User: Which surface of this bacterial ATPase does the 70-residue minibinder cover?

Target: MKDFKKYYILPASPEEVYLALTNPATIRLWTGEPAVMSTEPGSEFSLWDESIAGKNLEFEEGKKVVQQWYFGDQEEASIVTIKLHPHKHGTSVELRHTNIPDEEYEDMVAGWDEVYFGSLIEFYEE

Starting binder: EEEEEDEYSEEMEEEIERNLAEQEENRRERRARAAALGGEGGVRAVMRALIEKWKEMLSKISGTYKAKRR

Predicted starting complex, target first:
């Protein structure tokens, strides 16, 4: 199990980014895929047409989203924490992802860079 | 004021600047890949391929969890 931390810069306000992470219609726009999402703590979600599911743990509007991502039969929960801060031309996104399986770590990191935040970056460009 | 300074550090700013440079380089590489395809697929095609690989990896990791309820 390994942990990952990285900052991403998005050219949108923290409130806009928070909406992009939590509103199912907006998620569908930047991912291009069906999603289930709400801002109720304890609610379950799914992303990329059920390729991943999990449970929402905590929300701070415009500031923080905490989720458990359901990975295999791990004993330790895999937790994704996203914090948003104002940055000079948008938002600084602090991503932390705990307990990533060793065998999948590099592919997960590449996917955060290229797919998750890559899609968001392309979404905000046009 | 002090809360803003507590959230601020030179090390954090330097890390953010490094991550931003990597982010911009990845964007340029994505655009170069799209151009090498002759424009037929464009950035959308590059992203589609990346998304399919991501979905396969996520489905593989999540498969034994049995989180589906349907």
């Amino acid at each position: 199990m390994k942990d990952f931390k990285k900052y991403y810069i998005l050219p949108a306000s923290p409130e806009e980014v928070y909406l992009a992470l939590t509103n199912p219609a907006t998620i569908r726009l930047w991912t291009g895929e069906p999603a289930v999402m709400s801002t109720e703590p304890g609610s379950e979600f799914s992303l990329w047409d059920e390729s991943i599911a999990g449970k929402n743990l905590e929300f701070e509007e415009g500031k923080k989203v905490v989720q458990q991502w359901y990975f295999g039969d791990q004993e330790e929960a895999s937790i994704v924490t996203i914090k948003l801060h104002p940055h000079k031309h948008g938002t600084s996104v602090e991503l932390r992802h705990t307990n990533i399986p060793d065998e999948e770590y590099e592919d997960m990191v590449a996917g955060w860079d290229e797919v998750y935040f890559g899609s968001l970056i392309e979404f905000y460009e046009e | 004021e002090e809360e803003e300074e507590d959230e601020y550090s030179e090390e954090m700013e330097e890390e953010i600047e490094r991550n931003l440079a990597e982010q911009e380089e990845n964007r340029r590489e994505r655009r170069a890949r799209a151009a090498a395809l002759g424009g037929e697929g464009g950035v959308r095609a590059v992203m589609r391929a990346l998304i399919e690989k991501w979905k396969e990896m996520l489905s593989k990791i999540s498969g034994t969890y049995k989180a589906k309820r349907r």

Reply: The binder's first helix runs along the target's strand at K6 to I9 and reaches acidic E122 and E125. Its second covers the target's W48, I52, W69, F71 and M108. All structures and outcomes here are computed, with no experimental measurement behind them.

User: The first candidate changes the binder's N to M at position 19, R to H at position 30 and R to H at position 48. N19 hydrogen-bonds to the target's Y7 backbone, R30 pairs with its E122, and R48 grazes its E33. What happens?

Reply: Predicted affinity decreases sharply. M19 touches Y7 without the hydrogen bond, and neither histidine holds onto the target. The lost polar links probably matter, though their shares are unclear.

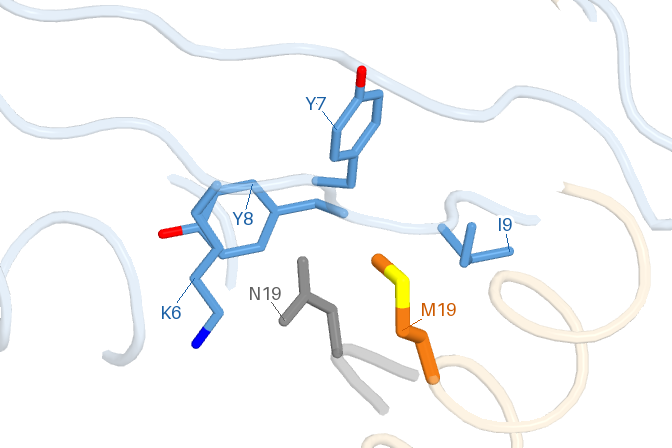
N to M at position 19 near the target's K6 and Y7, with old side chains gray, new ones orange and target residues blue. The close-ups each come from a single predicted structure, whose polar contacts are dashed; the text counts only contacts that most of the models share.

User: How about E to H at position 22, S to E at position 59 and A to G at position 67? E22 pairs with the target's K6, S59 brushes its S51, and A67 has no lasting partner.

Reply: The rank is essentially unchanged, so the start remains the running best. H22 hydrogen-bonds to K6 and E59 to S51, perhaps compensating for the lost salt bridge.

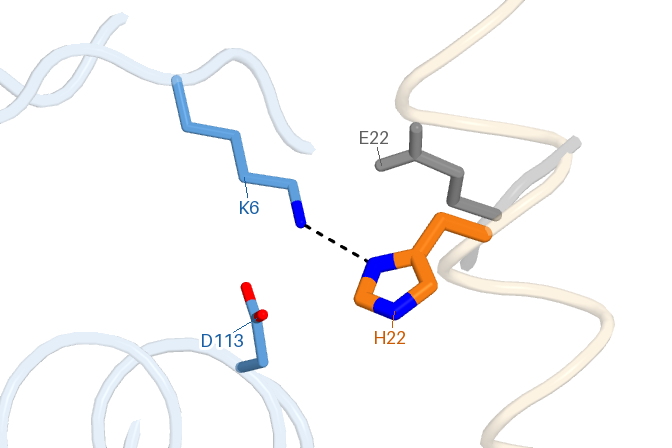
E to H at position 22, beside the target's K6.

User: And E to D at position 15 with E to M at position 22? The glutamates meet the target's Y7 and K6, respectively.

Reply: This candidate ranks lower. Both contacts persist, but methionine offers K6 neither a charge nor a good hydrogen bond, a plausible cost.

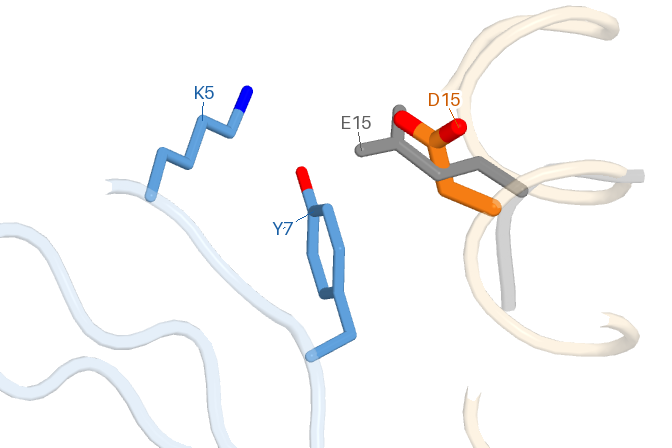
E to D at position 15, near the target's K5 and Y7.

User: What about R to E at position 30 and R to M at position 70? R30 bridges to the target's E122, while R70 is free.

Reply: It is predicted to bind more weakly. Neither new residue engages the target, and glutamate likely suits these acidic surroundings poorly.

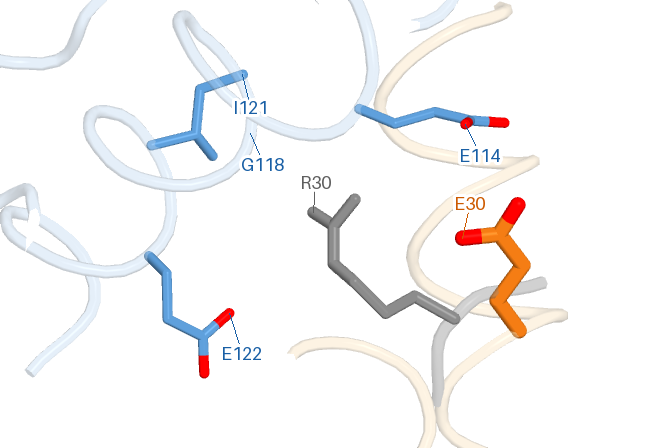
R to E at position 30, near the target's E114 and E122.

User: Take N to F at position 19 and K to Q at position 55. N19 bonds to the target's Y7 backbone, and K55 pairs with its E33 beside W48 and S51.

Reply: Predicted affinity decreases. F19 rests against K6 and Y7 but cannot make the backbone bond. Q55 hydrogen-bonds to S51 and the W48 backbone but gives up the salt bridge. Either loss could be responsible.

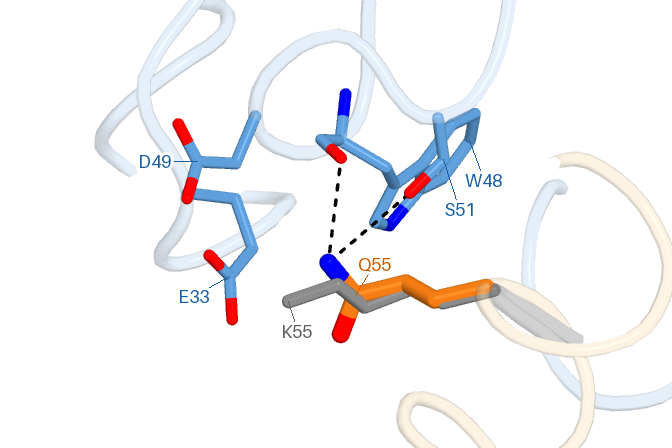
K to Q at position 55, by the target's E33, W48 and S51.

User: Next is I to F at position 16 with R to F at position 70. I16 lies against the target's Y7 and I9; R70 has no partner.

Reply: The pair ranks lower. F16 keeps I9 and trades Y7 for the target's H87, while F70 stays unengaged. The ring may fit this strand less well.

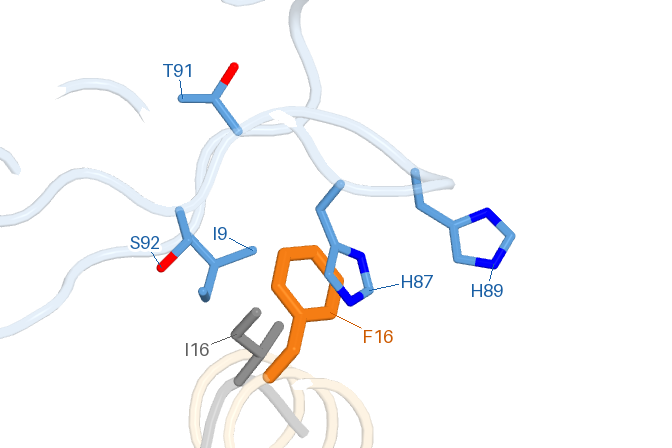
I to F at position 16 near the target's I9 and H87, with the old binder overlaid on the new pose.

User: Consider L to R at position 50, L to W at position 58 and I to Y at position 61. L50 touches the target's E114, L58 its S51 and I52, and I61 its F71, E104 and G72 backbone.

Reply: Predicted affinity holds about level. W58 additionally reaches the target's W69, F71 and M108, and Y61 hydrogen-bonds to E104. However, the G72 backbone bond disappears and R50 only skims the surface, so gains and losses may cancel.

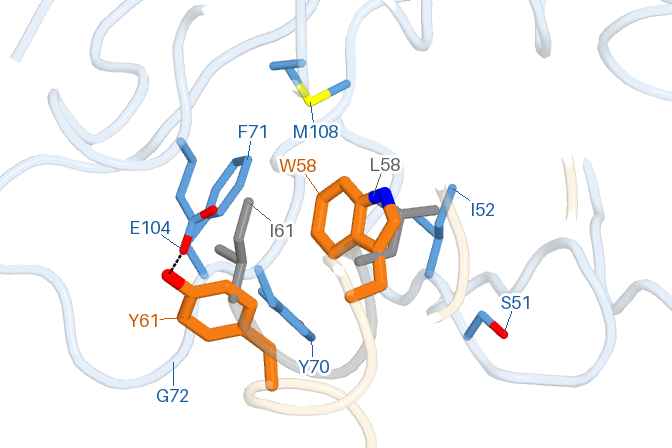
L to W at position 58 and I to Y at position 61, near the target's I52, F71 and E104.

User: What of L to E at position 58 and Y to E at position 65? L58 meets the target's S51 and I52, and Y65 its Y70 to G72.

Reply: Weaker binding is predicted. E58 ends up near the target's E104 and E65 near its D73, so repulsion probably compounds the lost hydrophobic contact.

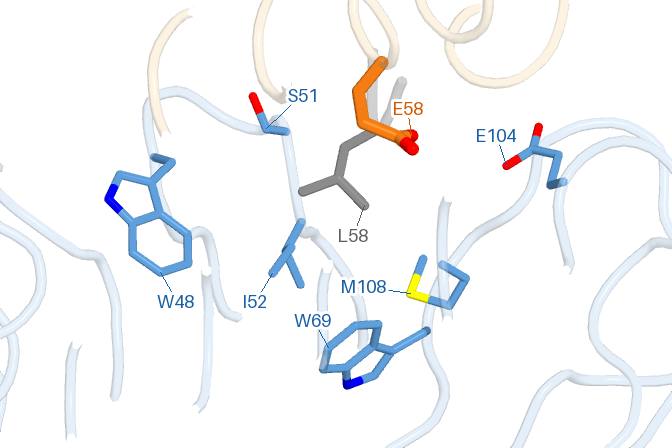
L to E at position 58, near the target's I52 and E104.

User: Now I to F at position 16, N to H at position 19 and V to T at position 43. I16 touches the target's Y7 and I9, N19 bonds to the Y7 backbone, and V43 grazes its E122.

Reply: This ranks below the running best, still the start. H19 preserves the bond, T43 stays peripheral, and F16 adds the target's H87 and S92. Those contacts don't explain the drop, though both candidates carrying F16 rank lower.

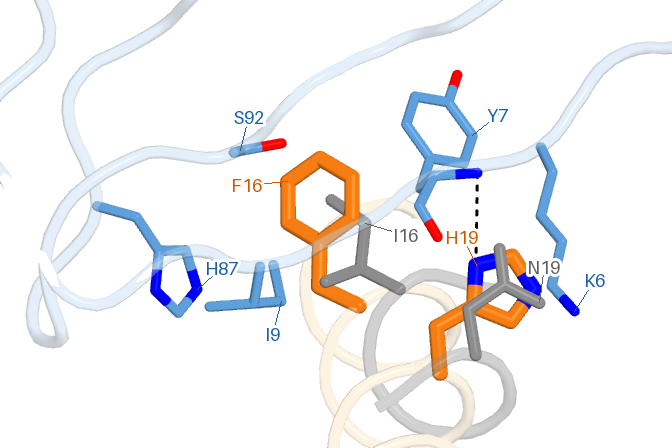
I to F at position 16 and N to H at position 19, along the target's K6, Y7 and I9.

User: How do E to I at position 3, M to V at position 57 and I to M at position 61 fare? E3 is free, M57 touches the target's D107 and M108, and I61 its F71, G72 and E104.

Reply: Predicted affinity increases, and this becomes the running best. M61 retains the G72 backbone bond and extends to the target's P101. V57 keeps only D107, the binder's L58 picks up M108, and I3 is unengaged. The helix may settle better, but no edit is isolated.

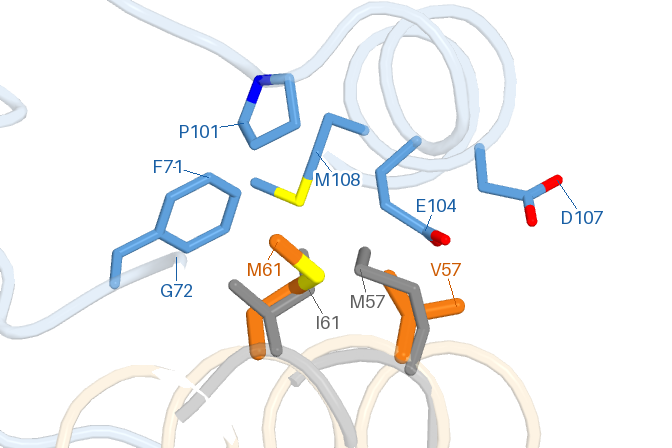
I to M at position 61 and M to V at position 57, near the target's F71, P101 and D107.

User: On that design, what about R to K at position 30 and L to F at position 58? R30 pairs with the target's E122, and L58 touches its S51, I52 and M108.

Reply: The candidate ranks far lower. K30 keeps the salt bridge and F58 adds the target's W69 and F71, but backbone bonds to its S51 and G72 vanish. The helix may shift, although bulk alone is a doubtful explanation given the level result with W58.

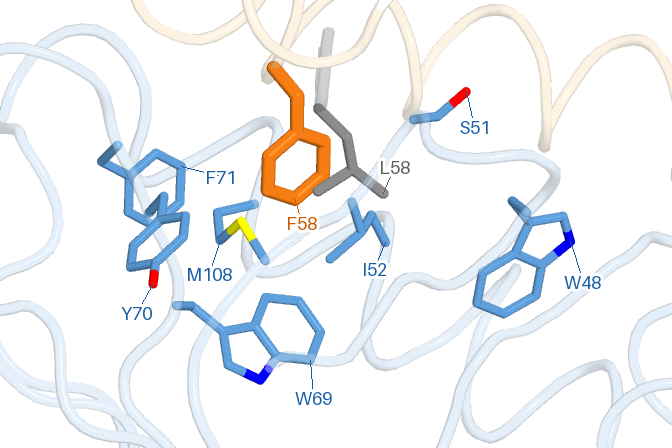
L to F at position 58, among the target's I52, W69, F71 and M108.

User: And M to F at position 12, L to A at position 20 and R to S at position 31? M12 touches the target's Y7, L20 its I9, and R31 bridges to its E122 and E125.

Reply: Much weaker binding is predicted. F12 still meets Y7, but A20 hardly reaches I9 and S31 loses the acids. The shortened side chains likely loosen the first helix.

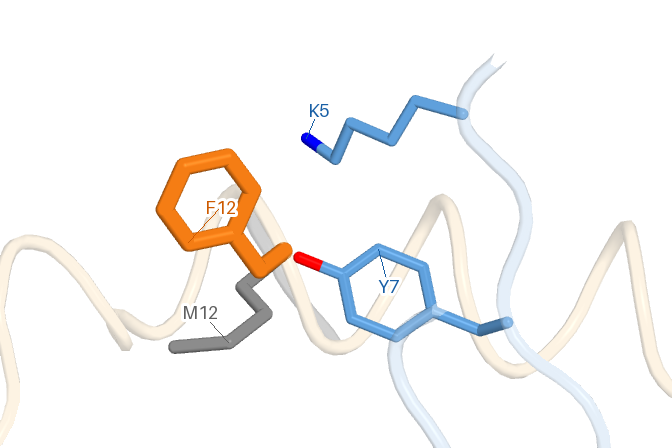
M to F at position 12, by the target's K5 and Y7.

User: Suppose E to T at position 4 joins V to L at position 43. E4 brushes the target's H85, and V43 rests against its E122.

Reply: It ranks higher and becomes the running best. T4 is unengaged and L43 only skims the target's E122 and E126, which explains little. The effect may be indirect: the binder's R27 gains a salt bridge to E122, and its W54 reaches the target's W112.

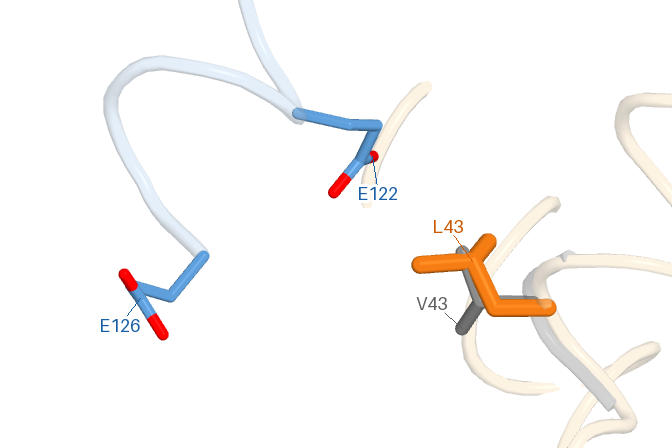
V to L at position 43, near the target's E122 and E126.

User: From there, take E to D at position 22, I to F at position 51 and K to R at position 55. E22 pairs with the target's K6 and K55 with its E33, while I51 grazes its T31, E33, W48 and V115.

Reply: Predicted affinity decreases steeply. D22 keeps K6 but nears the target's like-charged D113. F51 presses against E33, W48 and V115, R55 loses the salt bridge, and the binder's W54 loses the target's W69 and W112. Crowding around that tryptophan is one possibility.

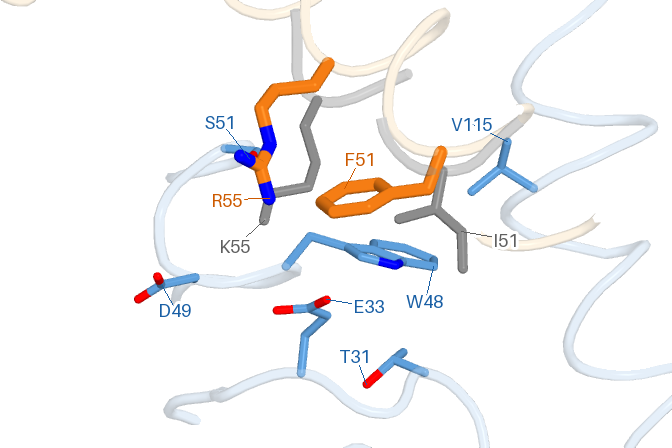
I to F at position 51 and K to R at position 55, near the target's E33, W48 and V115.

User: What about N to L at position 26 and K to R at position 60? N26 skims the target's D113 and E114, and K60 pairs with its E104.

Reply: The ranking falls, even though R60 bridges to both E104 and the target's D107. L26 puts a nonpolar group against D113, and the binder's W54 loses the target's W112, either of which may outweigh that gain.

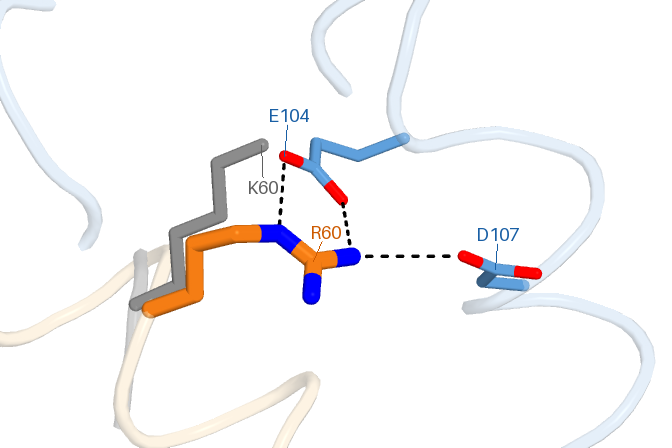
K to R at position 60, by the target's E104 and D107.

User: And R to E at position 31, L to V at position 43 and K to R at position 55? R31 pairs with the target's E122, L43 grazes it, and K55 pairs with its E33.

Reply: This is predicted to bind far more weakly. R55 keeps E33 and V43 still grazes E122, but E31 disengages and the binder's R27 loses E122 and E125. Reversing a charge beside these acids is a likely cause.

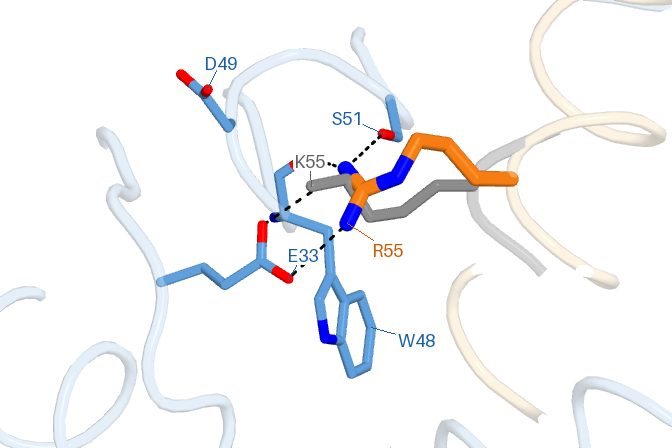
K to R at position 55, near the target's E33, W48 and S51.

User: Which design is best overall?

Reply: The one carrying I3, T4, L43, V57 and M61. It ranks far above the start, with a confidently predicted interface.

Final binder: EEITEDEYSEEMEEEIERNLAEQEENRRERRARAAALGGEGGLRAVMRALIEKWKEVLSKMSGTYKAKRR

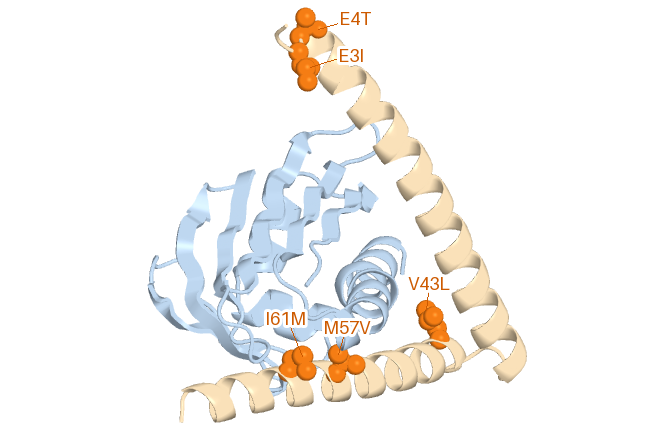
The final complex, target pale blue and binder pale orange, with changed side chains as orange spheres.

User: What does this target want from a binder?

Reply: On the first helix, the predictions favor aliphatic I16 and L20 against the target's I9, hydrogen bonds from N19 and Q23 to that strand's backbone, and a polar partner for its K6 at position 22. Arginines at 27, 30 and 31 suit its acidic patch around E122.

On the second, they favor keeping W54 and L58 against the target's W69 and M108, M61 and Y65 beside its F71, and lysines at 55 and 60 for its E33 and E104. W54 is never edited, so its importance is inferred from contacts.

The predictions disfavor acids at binder positions 30, 31, 58 and 65, and losing backbone hydrogen bonds. Larger aromatics add contacts without improving any candidate here. Since every candidate combines edits, each single-position preference is tentative.